# Side-chain variation in a minibinder against acireductone dioxygenase

The target was the Fe(2+)-requiring acireductone dioxygenase from Rhipicephalinae: MVPKPDNKLTAWYVNEPDKVLDAQRIKQIIGDGAEFYETSSYEDAVAVLECIRQRKKIRYEDRLHLSPHKDDYVSMTDMFRREHKHPDEEVRYFERGTGFLDVRDKSDRWLRVQVQAGHLLVLPPQIYHRFSPATQQEEIVVHRLFEDVDTWTADFRDEEGDSSN

The starting design was a 70-residue minibinder: MKTAEEILEELRRLAEEQGGIRGLTLTENDRITFLAPNGNFEGTVSVEALREIDLRDFMDVLIRIYPARR

Structure prediction before any mutation:
């Protein structure tokens, strides 16, 4: 039996894929307001989510299921690949699957954060990001939590220029 | 101030008018849950938040986020 990879949050700059960064370094790059949790069980995740709901005054949530067996998988994943930002904090909890959450750093470089089941991330407001499953055959279940309805909608970066990725 | 039940009923009426969002249900924790038409999203919103916005505008946001599928 091949062991599963550990549950550590890792990232790399897309132009420097050999330089793997840990969660502490990722937080330094993204800056204040970023939070990361590497949960080891469902009970652990539920406890963290409940704390976040109260502390962040969460009022809007959804649970997104991206399945490669559904007709809309490509269109849905294409939508999430579009670079966007939110006016307030966004919380993502990955229930299932592996993906790439790419975040712009302060120099506008792509930092690729590998996320997987058990990972919970708080993104600060106004940070450009995008998301893709690790492969076009990856099933993803992610929970998103927001305080404000405006965060539920995305501010896309330059819709005419978004074709660059 | 609208009750949770009044808000739920108004949202249900709007959903019938505009289509798309379904399964609107009030929980005992004063949250309203719903289903996107394509089944890919389950949403939850607090009644407190819904008292602060125009419910037709909220429904328009949901339809934009979770568009109907054929």
């Amino acid at each position: 039996m091949v062991p599963k990879p550990d549950n550590k949050l890792t990232a790399w700059y897309v132009n420097e894929p050999d330089k793997v960064l840990d969660a502490q370094r990722i937080k330094q790059i993204i800056g204040d307001g970023a939070e990361f949790y590497e949960t080891s069980s469902y009970e652990d995740a539920v406890a963290v989510l409940e704390c976040i709901r109260q502390r962040k005054k969460i009022r809007y949530e959804d649970r997104l299921h991206l399945s490669p067996h559904k007709d809309d998988y490509v269109s849905m994943t294409d939508m999430f690949r579009r670079e966007h930002k939110h006016p307030d904090e966004e919380v993502r909890y990955f229930e299932r699957g592996t993906g790439f959450l790419d975040v712009r750093d302060k120099s506008d470089r792509w930092l690729r954060v590998q996320v997987q089941a058990g990972h919970l991330l708080v993104l600060p407001p106004q940070i450009y990001h995008r998301f893709s499953p690790a492969t076009q055959q990856e099933e993803i279940v992610v929970h998103r939590l927001f305080e404000d309805v405006d965060t539920w909608t995305a501010d896309f970066r330059d819709e005419e220029g978004d074709s660059s990725n | 101030m609208k009750t949770a039940e009044e808000i739920l009923e108004e949202l249900r009426r709007l959903a019938e008018e505009q289509g798309g969002i379904r399964g609107l249900t009030l929980t005992e924790n004063d949250r309203i849950t719903f289903l996107a038409p394509n089944g890919n999203f389950e949403g939850t919103v607090s009644v407190e938040a819904l008292r602060e916005i125009d419910l037709r505008d909220f429904m328009d946001v949901l339809i934009r986020i979770y568009p109907a599928r054929r």

The site centred on a target strand running from Arg59 to His65, which paired through backbone hydrogen bonds with binder residues 40, 42, 44 and 46, in and just before the third strand. Target Tyr60 and Trp152 offered aromatic surfaces nearby, while target Lys70 and Asp72 faced a binder loop. Structures and effects were computed rather than measured, each effect coming from a comparison of predicted interfaces.

## 1. N40D

With N40D in place, the binder was predicted to bind worse than the starting design. Its loop residue Asn40 had hydrogen-bonded to target Lys70 and Asp72. Aspartate formed a salt bridge with the lysine but brought negative charge close to Asp72, a repulsion that probably outweighed the gain.

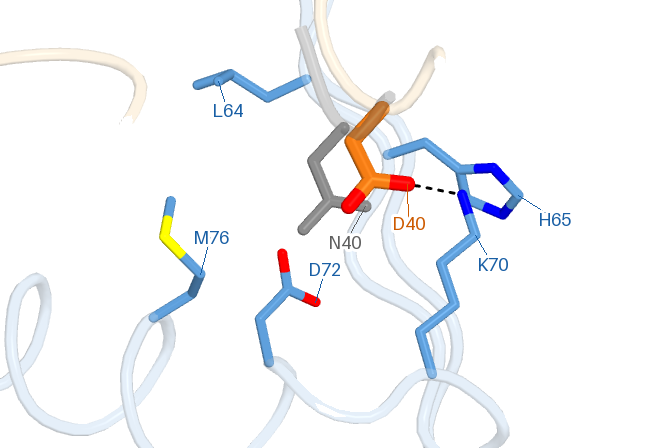
N40D near target Lys70 and Asp72, with the old side chain in gray, the new one in orange and target residues in blue. Here and below, any dashes link polar atoms that lie close in one sampled model; a bond that most other predictions lack is treated as absent in the text.

## 2. T44A

Given T44A, the candidate was expected to surpass the starting design, and it became the current lead. Either residue at this third-strand position paired with the backbone of target Glu61. Elsewhere, the backbone of binder Asn38 gained a hydrogen bond to target Lys70, but the local contacts offered no explanation.

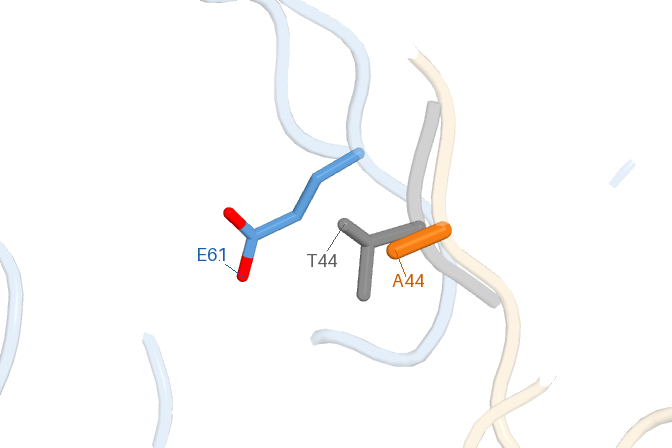
T44A beside target Glu61.

## 3. E42W

E42W was a predicted setback. In the binder's third strand, tryptophan kept the backbone pairing with target Arg63 and also lay against that residue, while binder Asn38 lost its bond to target Lys70. The added packing may not have compensated for removing a negative charge beside the arginine.

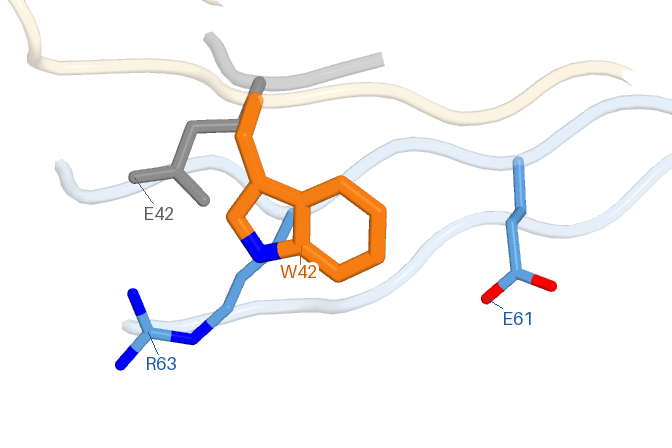
E42W with target Glu61 and Arg63.

## 4. N38W

N38W gave what was modelled as a worse binder. The backbone bond from this binder loop position to target Lys70 disappeared, and tryptophan only grazed target Asp72. Its large, rigid ring apparently found little useful surface on the charged loop.

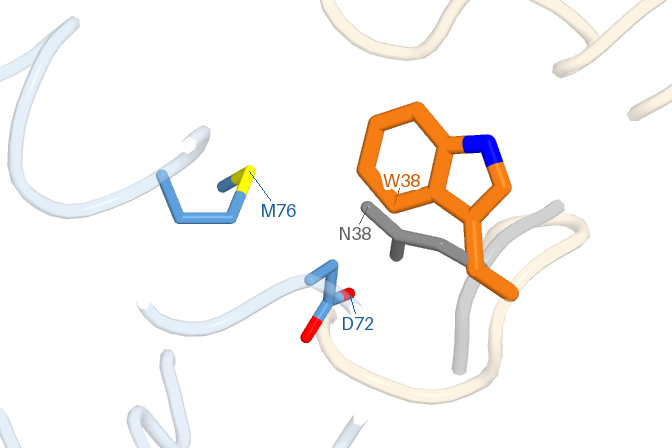
N38W near target Asp72 and Met76.

## 5. N38M

In the N38M candidate, predicted recognition of the target was about unchanged, and the mutation was not kept. Methionine rested against target Asp72, while binder positions 38 and 40 both lost their bonds to target Lys70. Packing by a flexible side chain may have offset these losses.

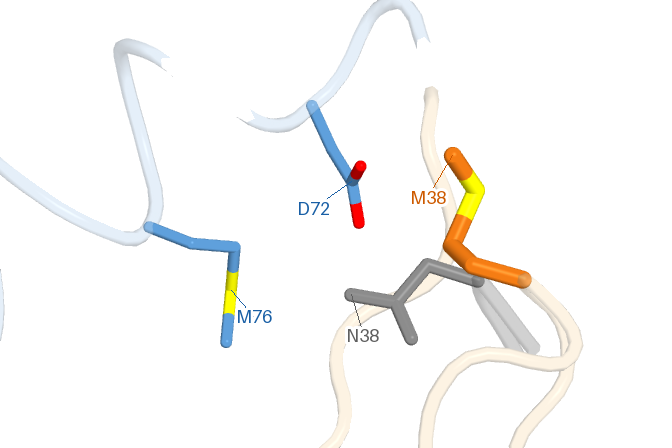
N38M near target Asp72 and Met76.

## 6. N40D

With N40D placed on the T44A lead, the binder was predicted to bind far worse. Aspartate again paired with target Lys70 while sitting close to the like charge of Asp72. Binder Asn38 lost its bond to Lys70, and a new salt bridge from binder Arg69 to Asp72 apparently could not compensate.

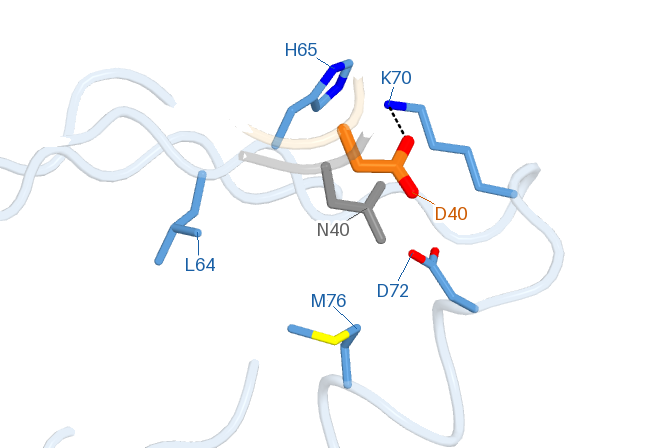
N40D with target His65, Lys70 and Asp72.

## 7. F34L

Given F34L, the candidate was expected to fall short of the current lead. Phe34, in the binder's second strand, had packed against target Trp152, whereas leucine scarcely reached it or Tyr60. Despite new contacts elsewhere, binder Ala49 and Phe58 lost target Tyr60, and binder Phe41 lost target Met76, suggesting that the phenyl ring supported the surrounding packing.

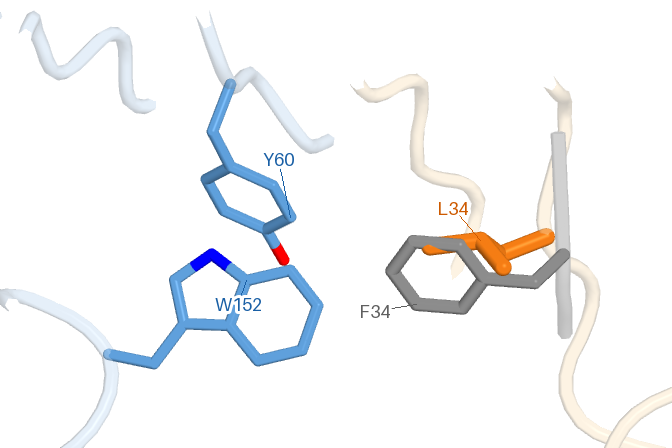
F34L with target Tyr60 and Trp152.

## 8. S46L

S46L was a predicted improvement and joined T44A in the current lead. Serine in the binder's third strand had contributed only backbone pairing with target Arg59. Leucine kept this and also packed against the arginine, plausibly using the hydrocarbon stretch of that long side chain.

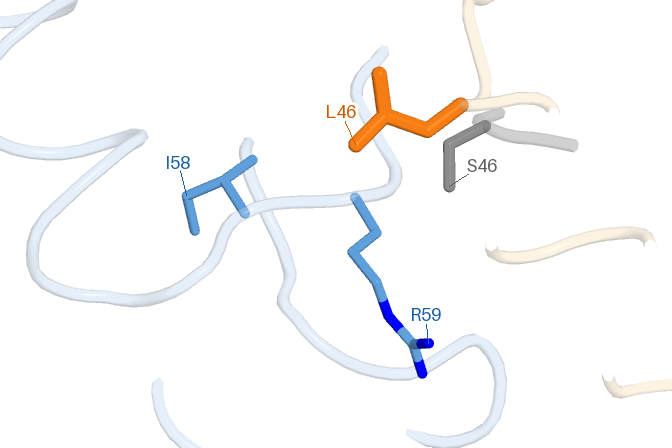
S46L beside target Ile58 and Arg59.

## 9. N38W

N38W, repeated on the new lead, again gave a binder modelled as worse. The loop exchanged its backbone bond to target Lys70 for a glancing contact with Asp72. This time binder Phe34 also lost its packing against target Trp152, so the disturbance may have spread beyond the loop.

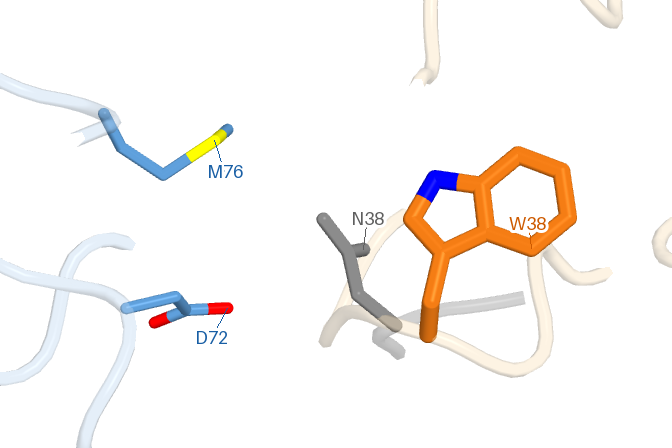
N38W with target Asp72 and Met76.

## 10. A44T

In the A44T candidate, predicted recognition remained about the same, and the current lead kept alanine. Restoring threonine left the backbone pairing with target Glu61 intact. The earlier advantage of alanine therefore seemed to depend on the surrounding sequence, which now included binder Leu46.

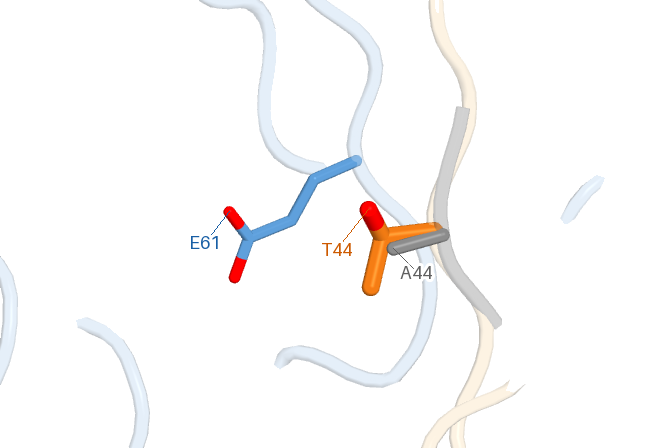
A44T beside target Glu61.

## 11. G43S

With G43S in place, computed binding was worse. Gly43, in the binder's third strand, had only brushed target Glu61 and Asp62. Serine packed against target Tyr60 and hydrogen-bonded to it, but binder Phe34, Ala49 and Tyr66 lost their packing against target Trp152, Tyr60 and Asp62, respectively. Even a small side chain may have crowded this position.

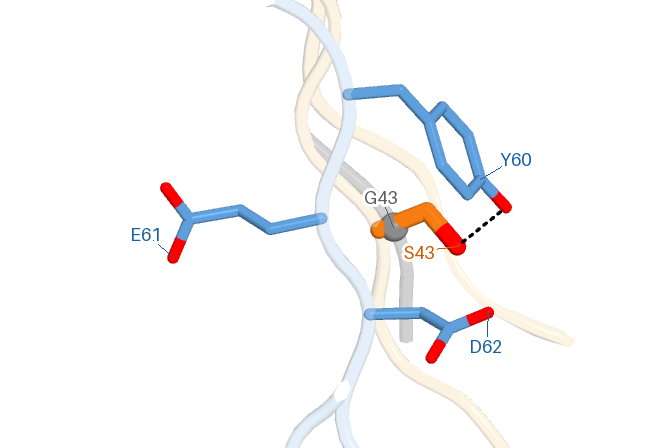
G43S with target Tyr60, Glu61 and Asp62.

## 12. V45I

Given V45I, the candidate was expected roughly to equal the current lead, which stayed in place. Both branched, nonpolar residues reached target Tyr60 from the third strand. The extra carbon seemed to be tolerated, although binder Ala49 lost its own contact with that ring.

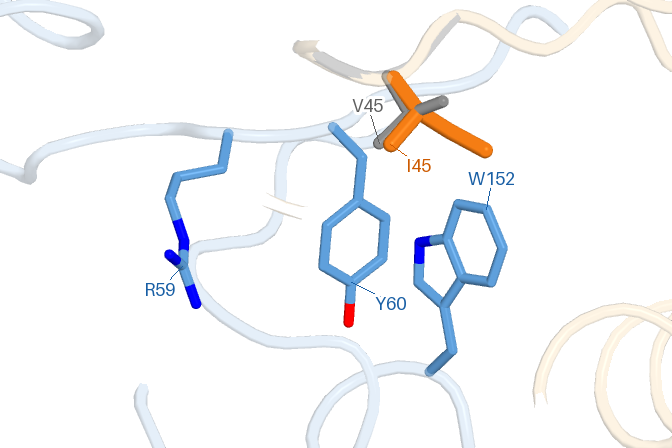
V45I near target Arg59, Tyr60 and Trp152.

## 13. R31Y

R31Y was computed to be a setback. Arg31, in the binder's second strand, had formed a salt bridge with target Glu61 while lying near the positive target Arg53. Tyrosine made only marginal contact with these residues and Arg59. Losing the attraction probably cost more than relieving the repulsion returned.

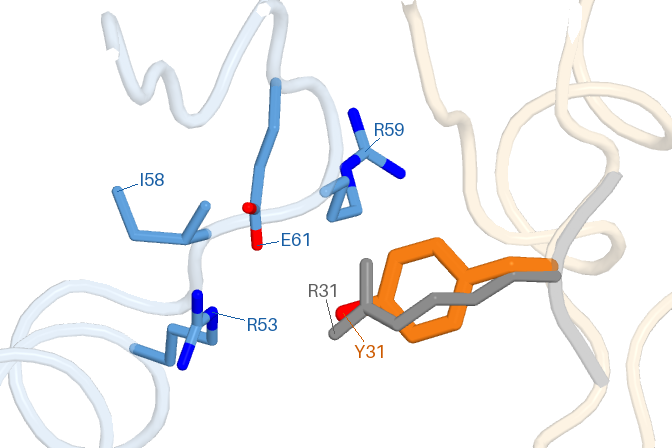
R31Y with target Arg53, Arg59 and Glu61.

## 14. F34R

F34R gave a far worse binder in the prediction. The candidate could not be placed reliably on the target, so its contacts were unknown. A charged side chain was presumably a poor substitute for the phenyl ring that had rested against target Trp152.

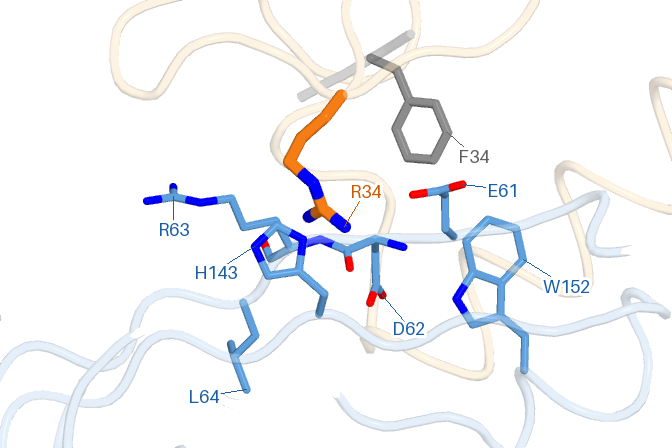
F34R superimposed on the earlier design's pose, near target Asp62, Leu64 and Trp152.

## 15. F41A

In the F41A candidate, predicted recognition was better, and the mutation joined T44A+S46L in the current lead. Phe41, in the binder's third strand, had contacted target Leu64 and Met76. Alanine retained only Leu64, and binder Asn40 lost its bond to target Lys70. These losses did not explain the gain, though a smaller side chain may have eased strand pairing.

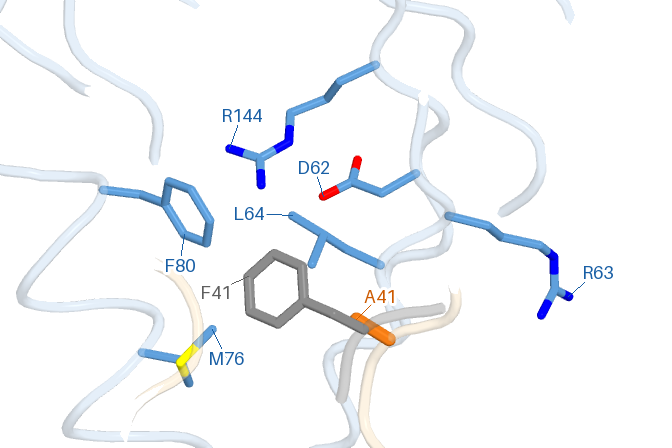
F41A with target Leu64, Met76 and Phe80.

## 16. N40S

With N40S in place, the binder was predicted to bind far worse, and its position on the target was uncertain. Binder Asn40 had paired with the backbone of target His65 and hydrogen-bonded to Asp72. Serine may have been too short to replace the amide, whose donor group aspartate had also lacked.

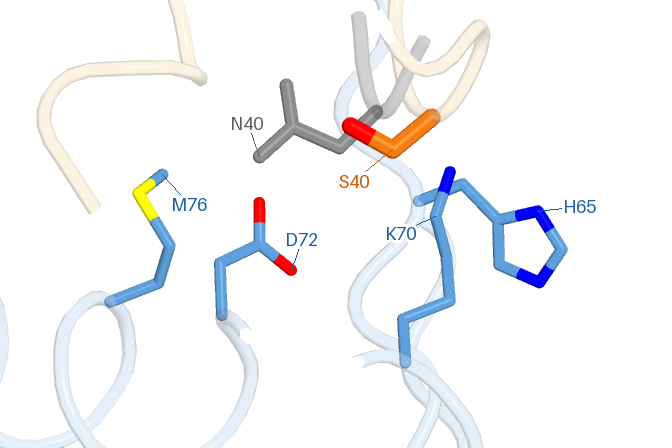
N40S superimposed on the earlier design's pose, near target His65, Lys70 and Asp72.

## 17. I53L

Given I53L, the candidate was expected to bind about as well as the current lead, and it was not adopted. Isoleucine in this binder loop had skimmed target Tyr60, and leucine lightly touched both Tyr60 and Val149. Binder Val61 lost its packing against Val149, at no evident net cost.

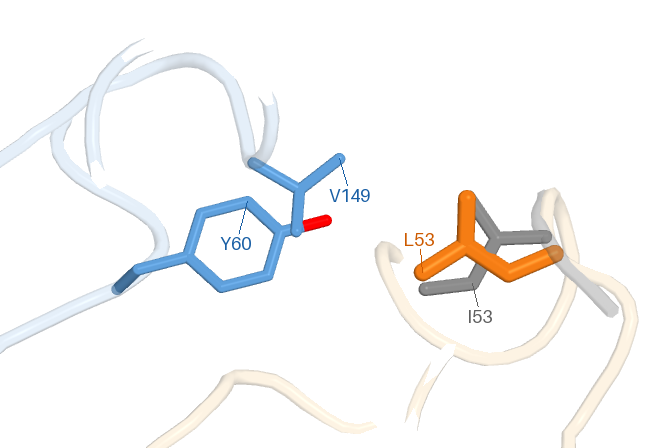
I53L near target Tyr60 and Val149.

## 18. F34Y

F34Y was a large predicted setback. The binder shifted, Tyr34 found no stable contact to replace the packing against target Trp152, and binder Glu42 lost a salt bridge with target Arg63. The added hydroxyl may have lacked room or a polar partner in the original arrangement.

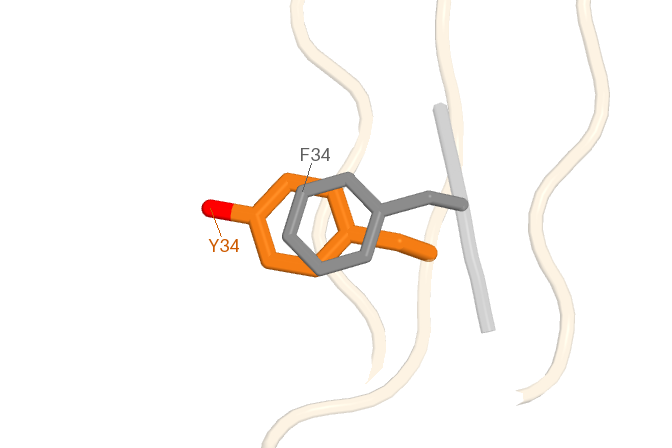
F34Y with the old binder superimposed on the new pose and no target residue close enough to be drawn.

## 19. V45Q

V45Q yielded a binder modelled as far worse, with no dependable placement on the target. Val45 in the third strand had packed against target Tyr60. Since isoleucine had been tolerated, the longer, polar glutamine probably failed to supply the compact hydrophobic surface suited to this ring.

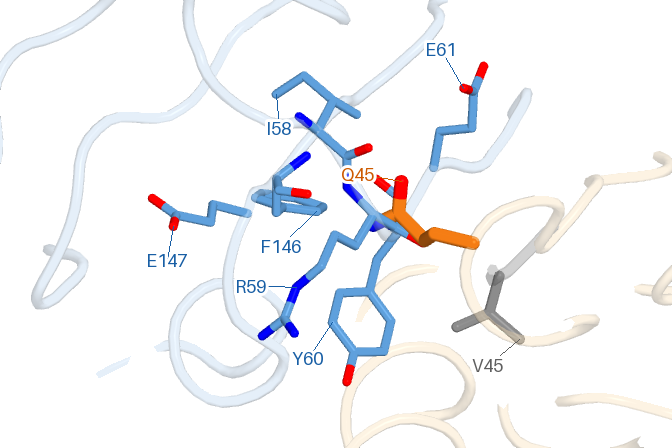
V45Q superimposed on the earlier design's pose, near target Arg59, Tyr60 and Phe146.

## The resulting design and the preferences of the site

The best design carried F41A+T44A+S46L and was predicted to bind far better than the start, with a confidently modelled interface: MKTAEEILEELRRLAEEQGGIRGLTLTENDRITFLAPNGNAEGAVLVEALREIDLRDFMDVLIRIYPARR

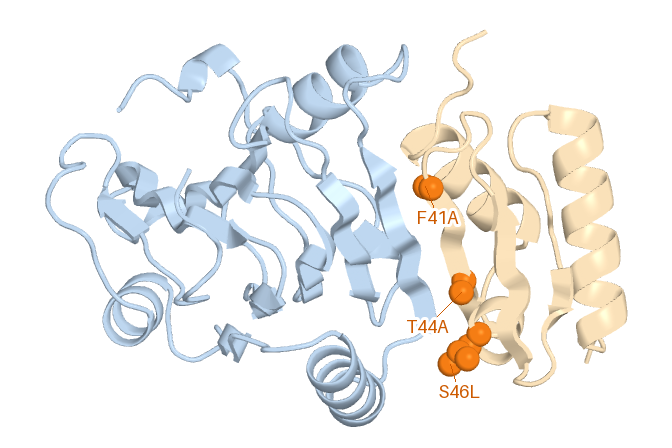
The whole final complex, with the target in pale blue, the binder in pale orange and the side chains of F41A+T44A+S46L as orange spheres.

The predictions favored a binder strand paired with target Arg59 to His65, carrying small residues at 41 and 43, glutamate at 42 beside target Arg63, and leucine at 46 against target Arg59. Binder position 45 suited valine or isoleucine against target Tyr60, and position 44 accepted alanine or threonine once Leu46 was present. Outside the strand, they favored binder Phe34 against target Trp152, alongside the helical binder residues Phe58, Leu62 and Ile65, and the neutral amide of binder Asn40 facing target Asp72.

They disfavored leucine and especially arginine or tyrosine at binder position 34, aspartate or serine at 40, glutamine at 45, serine at 43, tyrosine in place of Arg31, and tryptophan at 38 or 42. Added bulk was favored only at position 46, where it brought new packing without displacing existing contacts.